The target is Actin-depolymerizing factor 12 from Arabidopsis thaliana.

Target sequence: MANAASGMAVEDECKLKFLELKAKRNYRFIIFRIDGQQVVVEKLGSPQENYDDFTNYLPPNECRYAVYDFDFTTAENIQKSKIFFIAWSPDSSRVRMKMVYASSKDRFKRELDGIQVELQATDPSEMSLDIIKSRAL

Starting minibinder sequence: SLSRKQLEDNLRDGRIALNLTLEEGAKTGYSRRDIDFIIIFAEEKLVFVQNNINIARAQGETELLRQFQEVYRRIFEARERLKQ

Co-folded model of the target and the binder:
Amino acid sequence: MANAASGMAVEDECKLKFLELKAKRNYRFIIFRIDGQQVVVEKLGSPQENYDDFTNYLPPNECRYAVYDFDFTTAENIQKSKIFFIAWSPDSSRVRMKMVYASSKDRFKRELDGIQVELQATDPSEMSLDIIKSRAL
Amino acid sequence: SLSRKQLEDNLRDGRIALNLTLEEGAKTGYSRRDIDFIIIFAEEKLVFVQNNINIARAQGETELLRQFQEVYRRIFEARERLKQ
């Protein structure tokens, strides 16, 4: 059923769950996976889960996309949040998988209106909490 | 059929695929198996670009057709170099 001319499809649930996260803040994060010719939701993180919980869900040898709703405090003691898009592309993943995720990223991001910060990470140190905090500010 | 904007988005995707194929193909240290994976990626993108060529031709989108054909040629050449 996929239209070969349109490239990588995005399953409707991806956009719907992202809209829920934006409007209701009912997910701390969403992890997405490419399944054949479409991007699908793999995991919905609850508001009670933290950044360590999120990073522990990322497989060490496979690519993923994710969004994370990051709360922080500015230097003026103002509470804010930013929605991060994270492209997880570990060095141990297959080169074809890395290329498929890299080539599909822009199209997928355009379906997710409201991404404020983008990170690309090949290991957990490239998406450490310190890095997230510095990019949020 | 596809709108002009959809064709333009697809052309951008084709150019990204070309650039990625060239960038990964230029790296040293890849095994034959890794190179074969890059070739497979390029072959999949040739199908994608060919489908858009067919649509652009059928819709009379002459300038987009020319641009898709150029992307096709460049991906094809990059793939052939990797096969050597």

All structures and binding changes here come from a model's prediction for each variant, and none is measured.

Problem: What does F41S, in the binder's second helix, do?

Solution: Computed binding goes down sharply. F41 rests against target M99, V100 and S103, whereas the serine variant cannot be placed reliably. Serine is probably too small and polar to cover this largely nonpolar patch.

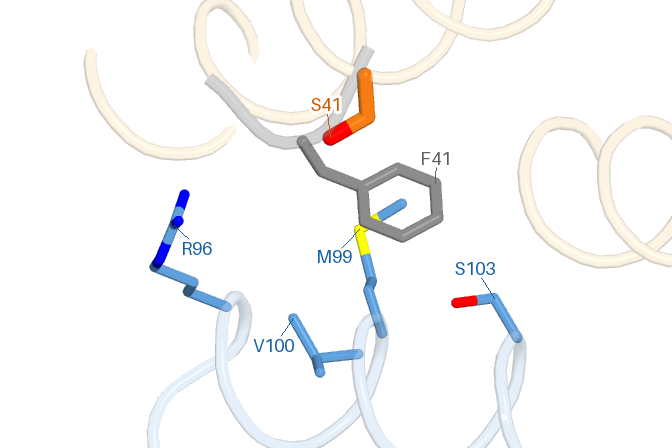
F41S beside target R96, M99, V100 and S103, with the old side chain gray, the new one orange and the target's residues blue. Each close-up shows one of several predicted models, with close polar atoms joined by dashes; the text follows the consensus of the predictions, so the two can differ.

Problem: How does F41L fare?

Solution: Predicted affinity is far lower, again without a trustworthy binding position. Leucine is nonpolar, so the patch seems to need the size or flat shape of the ring as well. The template, the best design so far, keeps F41.

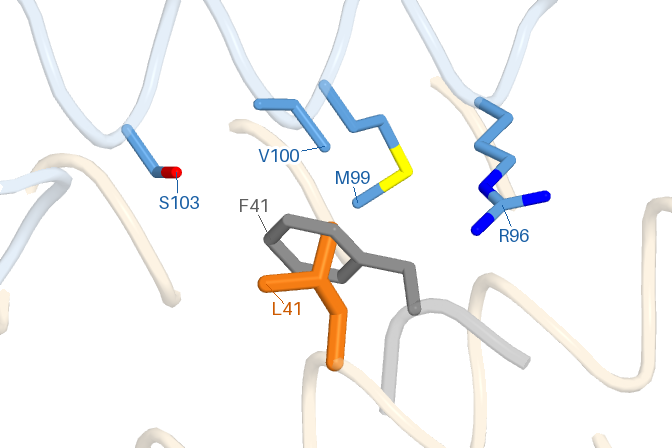
F41L beside target R96, M99, V100 and S103.

Problem: What follows from N52L, farther along the second helix?

Solution: Computed binding is about the same. N52 hydrogen-bonds to the backbone of target A5, while leucine makes no lasting contact. That bond appears dispensable, and the template stays.

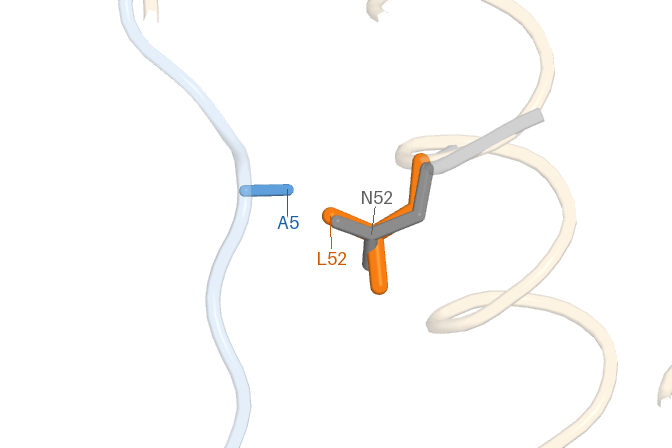
N52L beside target A5.

Problem: What happens with R12E and D13E in the first helix, plus F48Y in the second?

Solution: The variant underperforms badly in silico and is dropped. In the template, R12 forms a salt bridge with target D106, D13 pairs with R107, and F48 lies on the target's A5–G7 loop. The variant's placement is uncertain. Reversing the charge facing D106 may cause repulsion, but no replacement is tested alone.

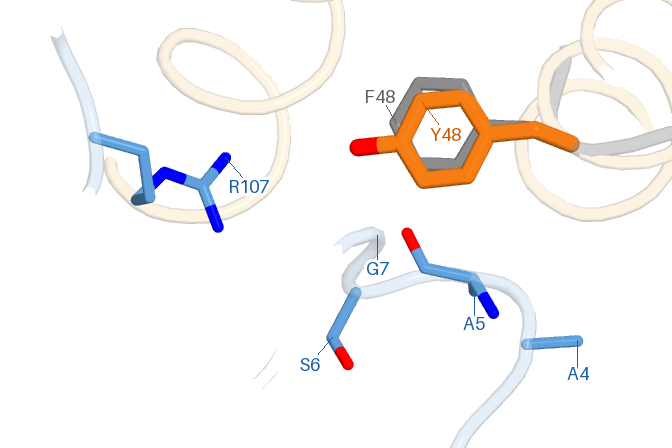
F48Y beside target A4, A5, S6, G7 and R107, with the variant laid onto the earlier design's pose.

Problem: How does L20V, in the first helix, compare?

Solution: Computed binding goes up, and this variant becomes the template. Valine keeps leucine's contacts with target M99 and A102 and adds S103, while binder D13 gains packing against R107. The shorter side chain may let the helices sit closer.

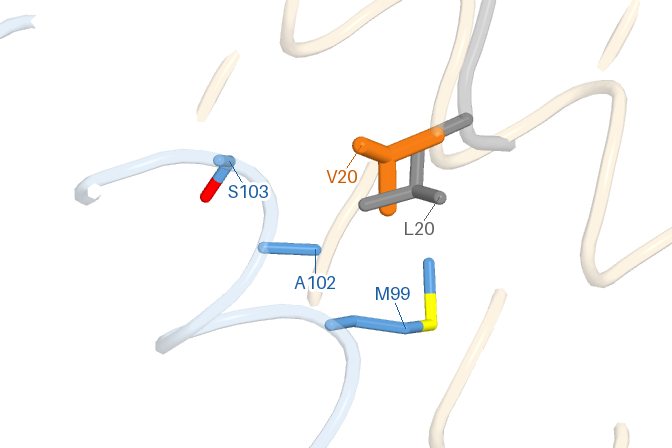
L20V beside target M99, A102 and S103.

Problem: What do E24F in the first helix and K45Q and R57E in the second do together?

Solution: Predicted affinity is higher, and all three enter the template. Binder E24 touches target V95 and M99, and F24 extends this to K98. A ring plausibly suits these nonpolar surfaces better than a charge does. K45 only grazes target S103, whereas Q45 hydrogen-bonds to S6, and position 57 makes no stable contact either way. The credit cannot be divided.

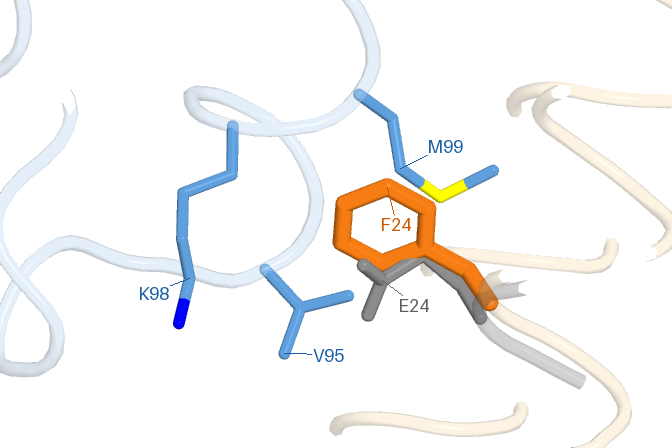
E24F beside target V95, K98 and M99.

Problem: What comes of combining F24W, R33N and F48I?

Solution: Computed binding holds roughly level, so the template stands. W24 covers target V95, K98 and M99 just as F24 does. N33 removes a positive charge near target R94, and I48 touches A5 and G7 where F48 touches S6. Binder N51 and N52 gain hydrogen bonds to that loop's backbone. Each change may be tolerated, or their effects may cancel.

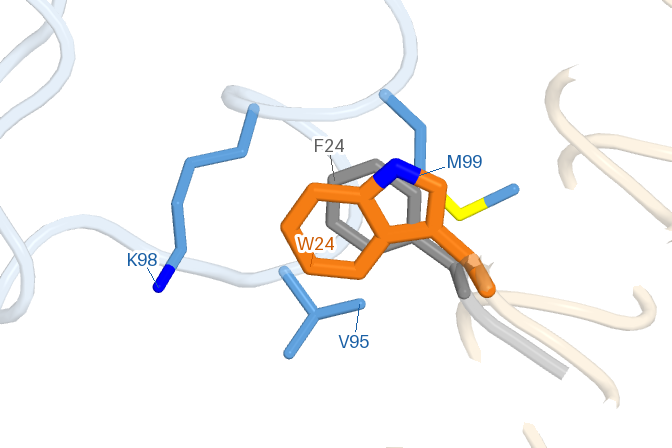
F24W beside target V95, K98 and M99.

Problem: How do I16R and V20N in the first helix fare with F37A in the second?

Solution: This variant underperforms in silico and is set aside. R16 keeps isoleucine's packing and pairs with target D106, but sits near the like charge of R110. N20 trades packing for hydrogen bonds to target S103 and the M99 backbone, while A37, like F37, touches R96. The binder loses its D9–R110 and R12–D106 salt bridges, so the new polar contacts may not repay what they displace.

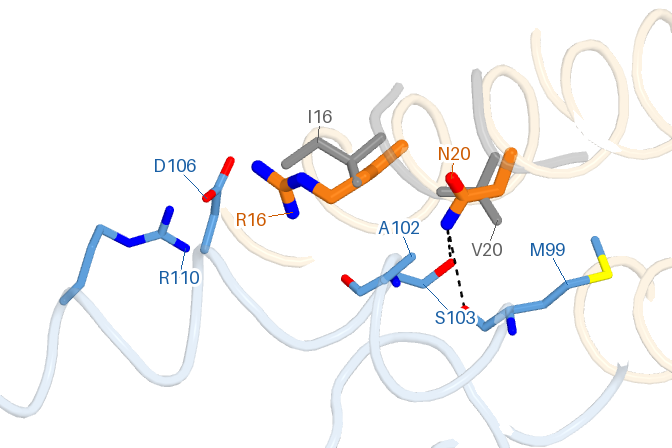
I16R and V20N beside target M99, A102, S103, D106 and R110.

Problem: What is the effect of F37D?

Solution: It outperforms the template in silico and takes its place. F37 simply leans on target R96. D37 packs against V95 and R96, hydrogen-bonds to their backbone and forms a salt bridge with R94. The acid probably caps the start of the target's helix, where backbone NH groups lack partners.

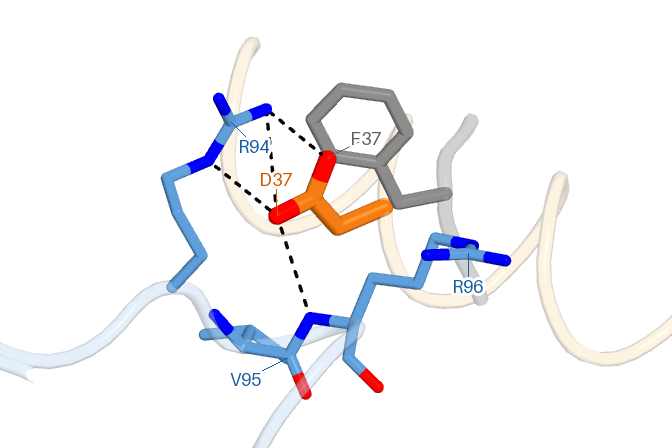
F37D beside target R94, V95 and R96.

Problem: What happens with I16V, F24L and I40Y?

Solution: Computed binding goes down steeply, and none is kept. V16 holds target S103 but loses D106, and L24 holds M99 but loses V95 and K98. Y40 packs against R96, which I40 hardly reaches. Thinner packing along the binder's first helix is a plausible cause, though the replacements are not separated.

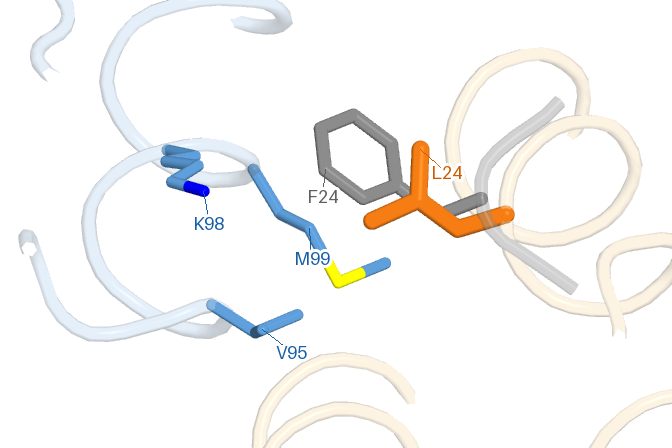
F24L beside target V95, K98 and M99.

Problem: How does the combination V20L, F24E and D37E compare?

Solution: Predicted affinity is lower, leaving the template in place. L20 loses target M99, E24 loses V95 and K98, and binder D9 and D13 lose their salt bridges with R110. E37 preserves the bridge to R94 and the backbone hydrogen bonds, so suspicion falls more on the reversions at 20 and 24.

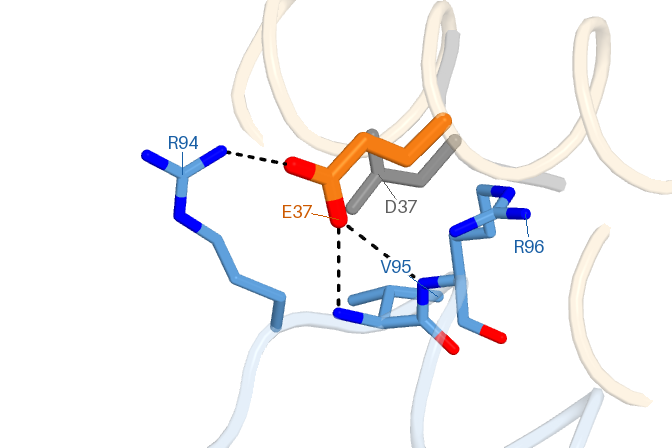
D37E beside target R94, V95 and R96.

Problem: What does I38M, in the second helix, do?

Solution: Computed binding barely moves, and I38 stays. Methionine lies against target V95 and M99 as isoleucine does, suggesting that a flexible nonpolar chain serves equally well.

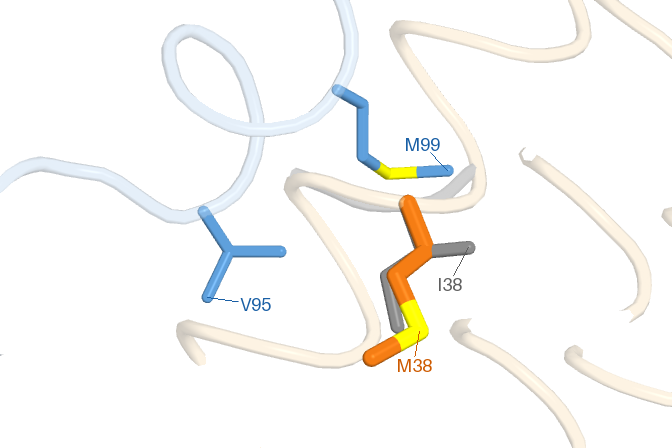
I38M beside target V95 and M99.

Problem: How does I38L fare?

Solution: It roughly matches the template in silico and is not adopted. Leucine also meets target V95 and M99, although binder F24 slips off V95. The position of the branch seems unimportant.

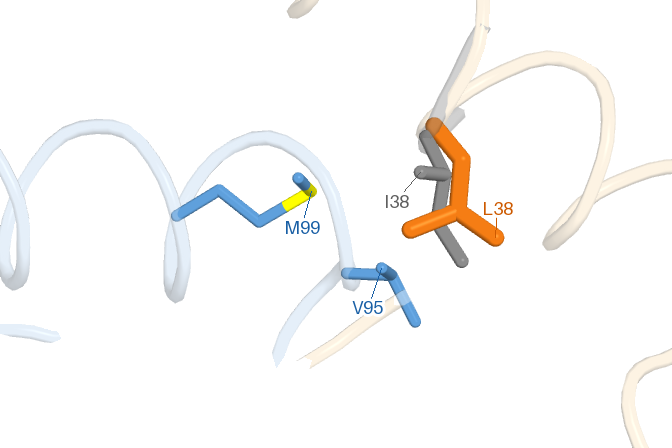
I38L beside target V95 and M99.

Problem: What follows from R12Y, V20I and D37T together?

Solution: Predicted affinity is much lower, and the variant is discarded. Y12 exchanges the salt bridge with target D106 for a hydrogen bond and packing. T37 still touches V95 and R96 but loses the R94 bridge and the backbone bonds. I20 keeps valine's partners, so the lost charged contacts are the likelier explanation.

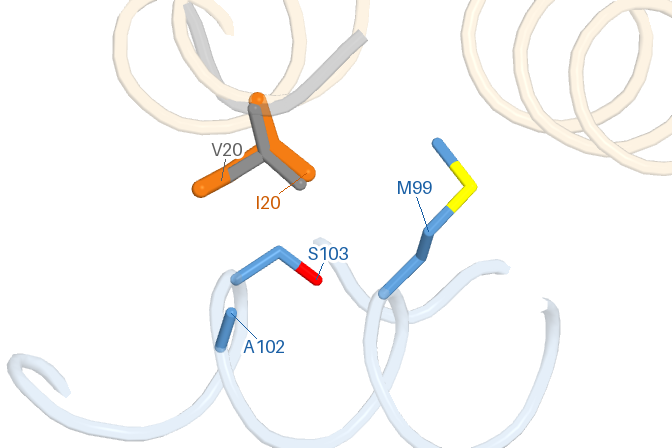
V20I beside target M99, A102 and S103.

Problem: What is the effect of I38F?

Solution: Predicted affinity is essentially unchanged, as is the template. The ring retains target M99 but loses V95, as does binder F24, while I40 gains R96. The position appears to accommodate varied nonpolar shapes.

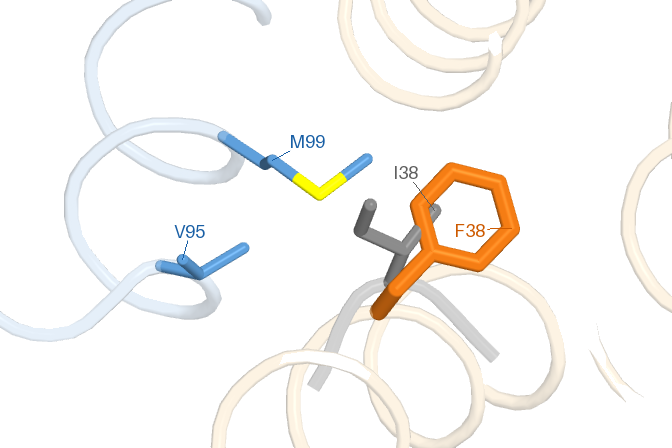
I38F beside target V95 and M99.

Problem: What does D34G, early in the second helix, do?

Solution: Computed binding stays about level, and D34 is retained. Aspartate packs against target V95, which glycine only brushes. Binder Y30 gains contact with V95 and may compensate.

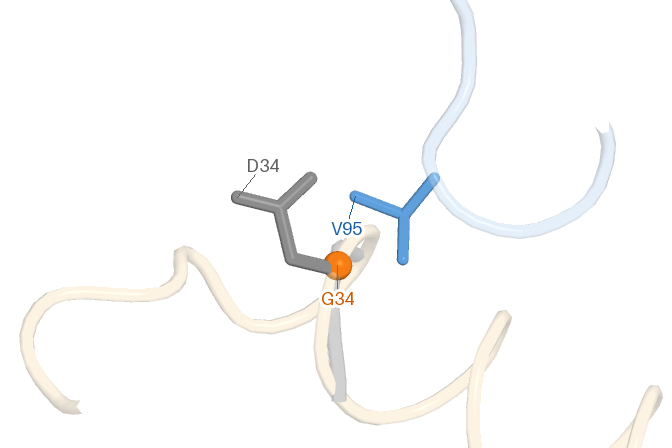
D34G beside target V95.

The best design carries L20V, E24F, F37D, K45Q and R57E, and its predicted affinity is far higher than the starting design's.

Final sequence: SLSRKQLEDNLRDGRIALNVTLEFGAKTGYSRRDIDDIIIFAEEQLVFVQNNINIAEAQGETELLRQFQEVYRRIFEARERLKQ

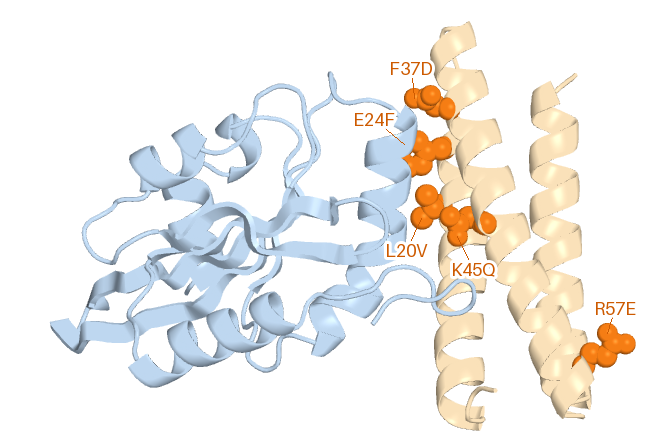
The whole final complex, with the target pale blue, the binder pale orange and side chains that differ from the start as orange spheres.

The predictions favor a binder that covers the target's V95–S103 helix face with nonpolar side chains and meets the charges at either end. The clearest preferences are phenylalanine at binder position 41, against target M99, V100 and S103; compact valine at 20, against M99, A102 and S103; and aspartate at 37, against R94 and the V95–R96 backbone.

Combined replacements give weaker support for an aromatic ring at 24, isoleucine at 16 and arginine at 12, opposite target D106. In the final model, binder D9 and D13 also pair with target R110, D13 with R107, and E44 with R96. Position 38 accepts every nonpolar side chain tried, and 34 and 52 tolerate losing their contacts.

The predictions disfavor serine or leucine at 41 and, less certainly, shrinking 24 or removing the charges at 12 and 37.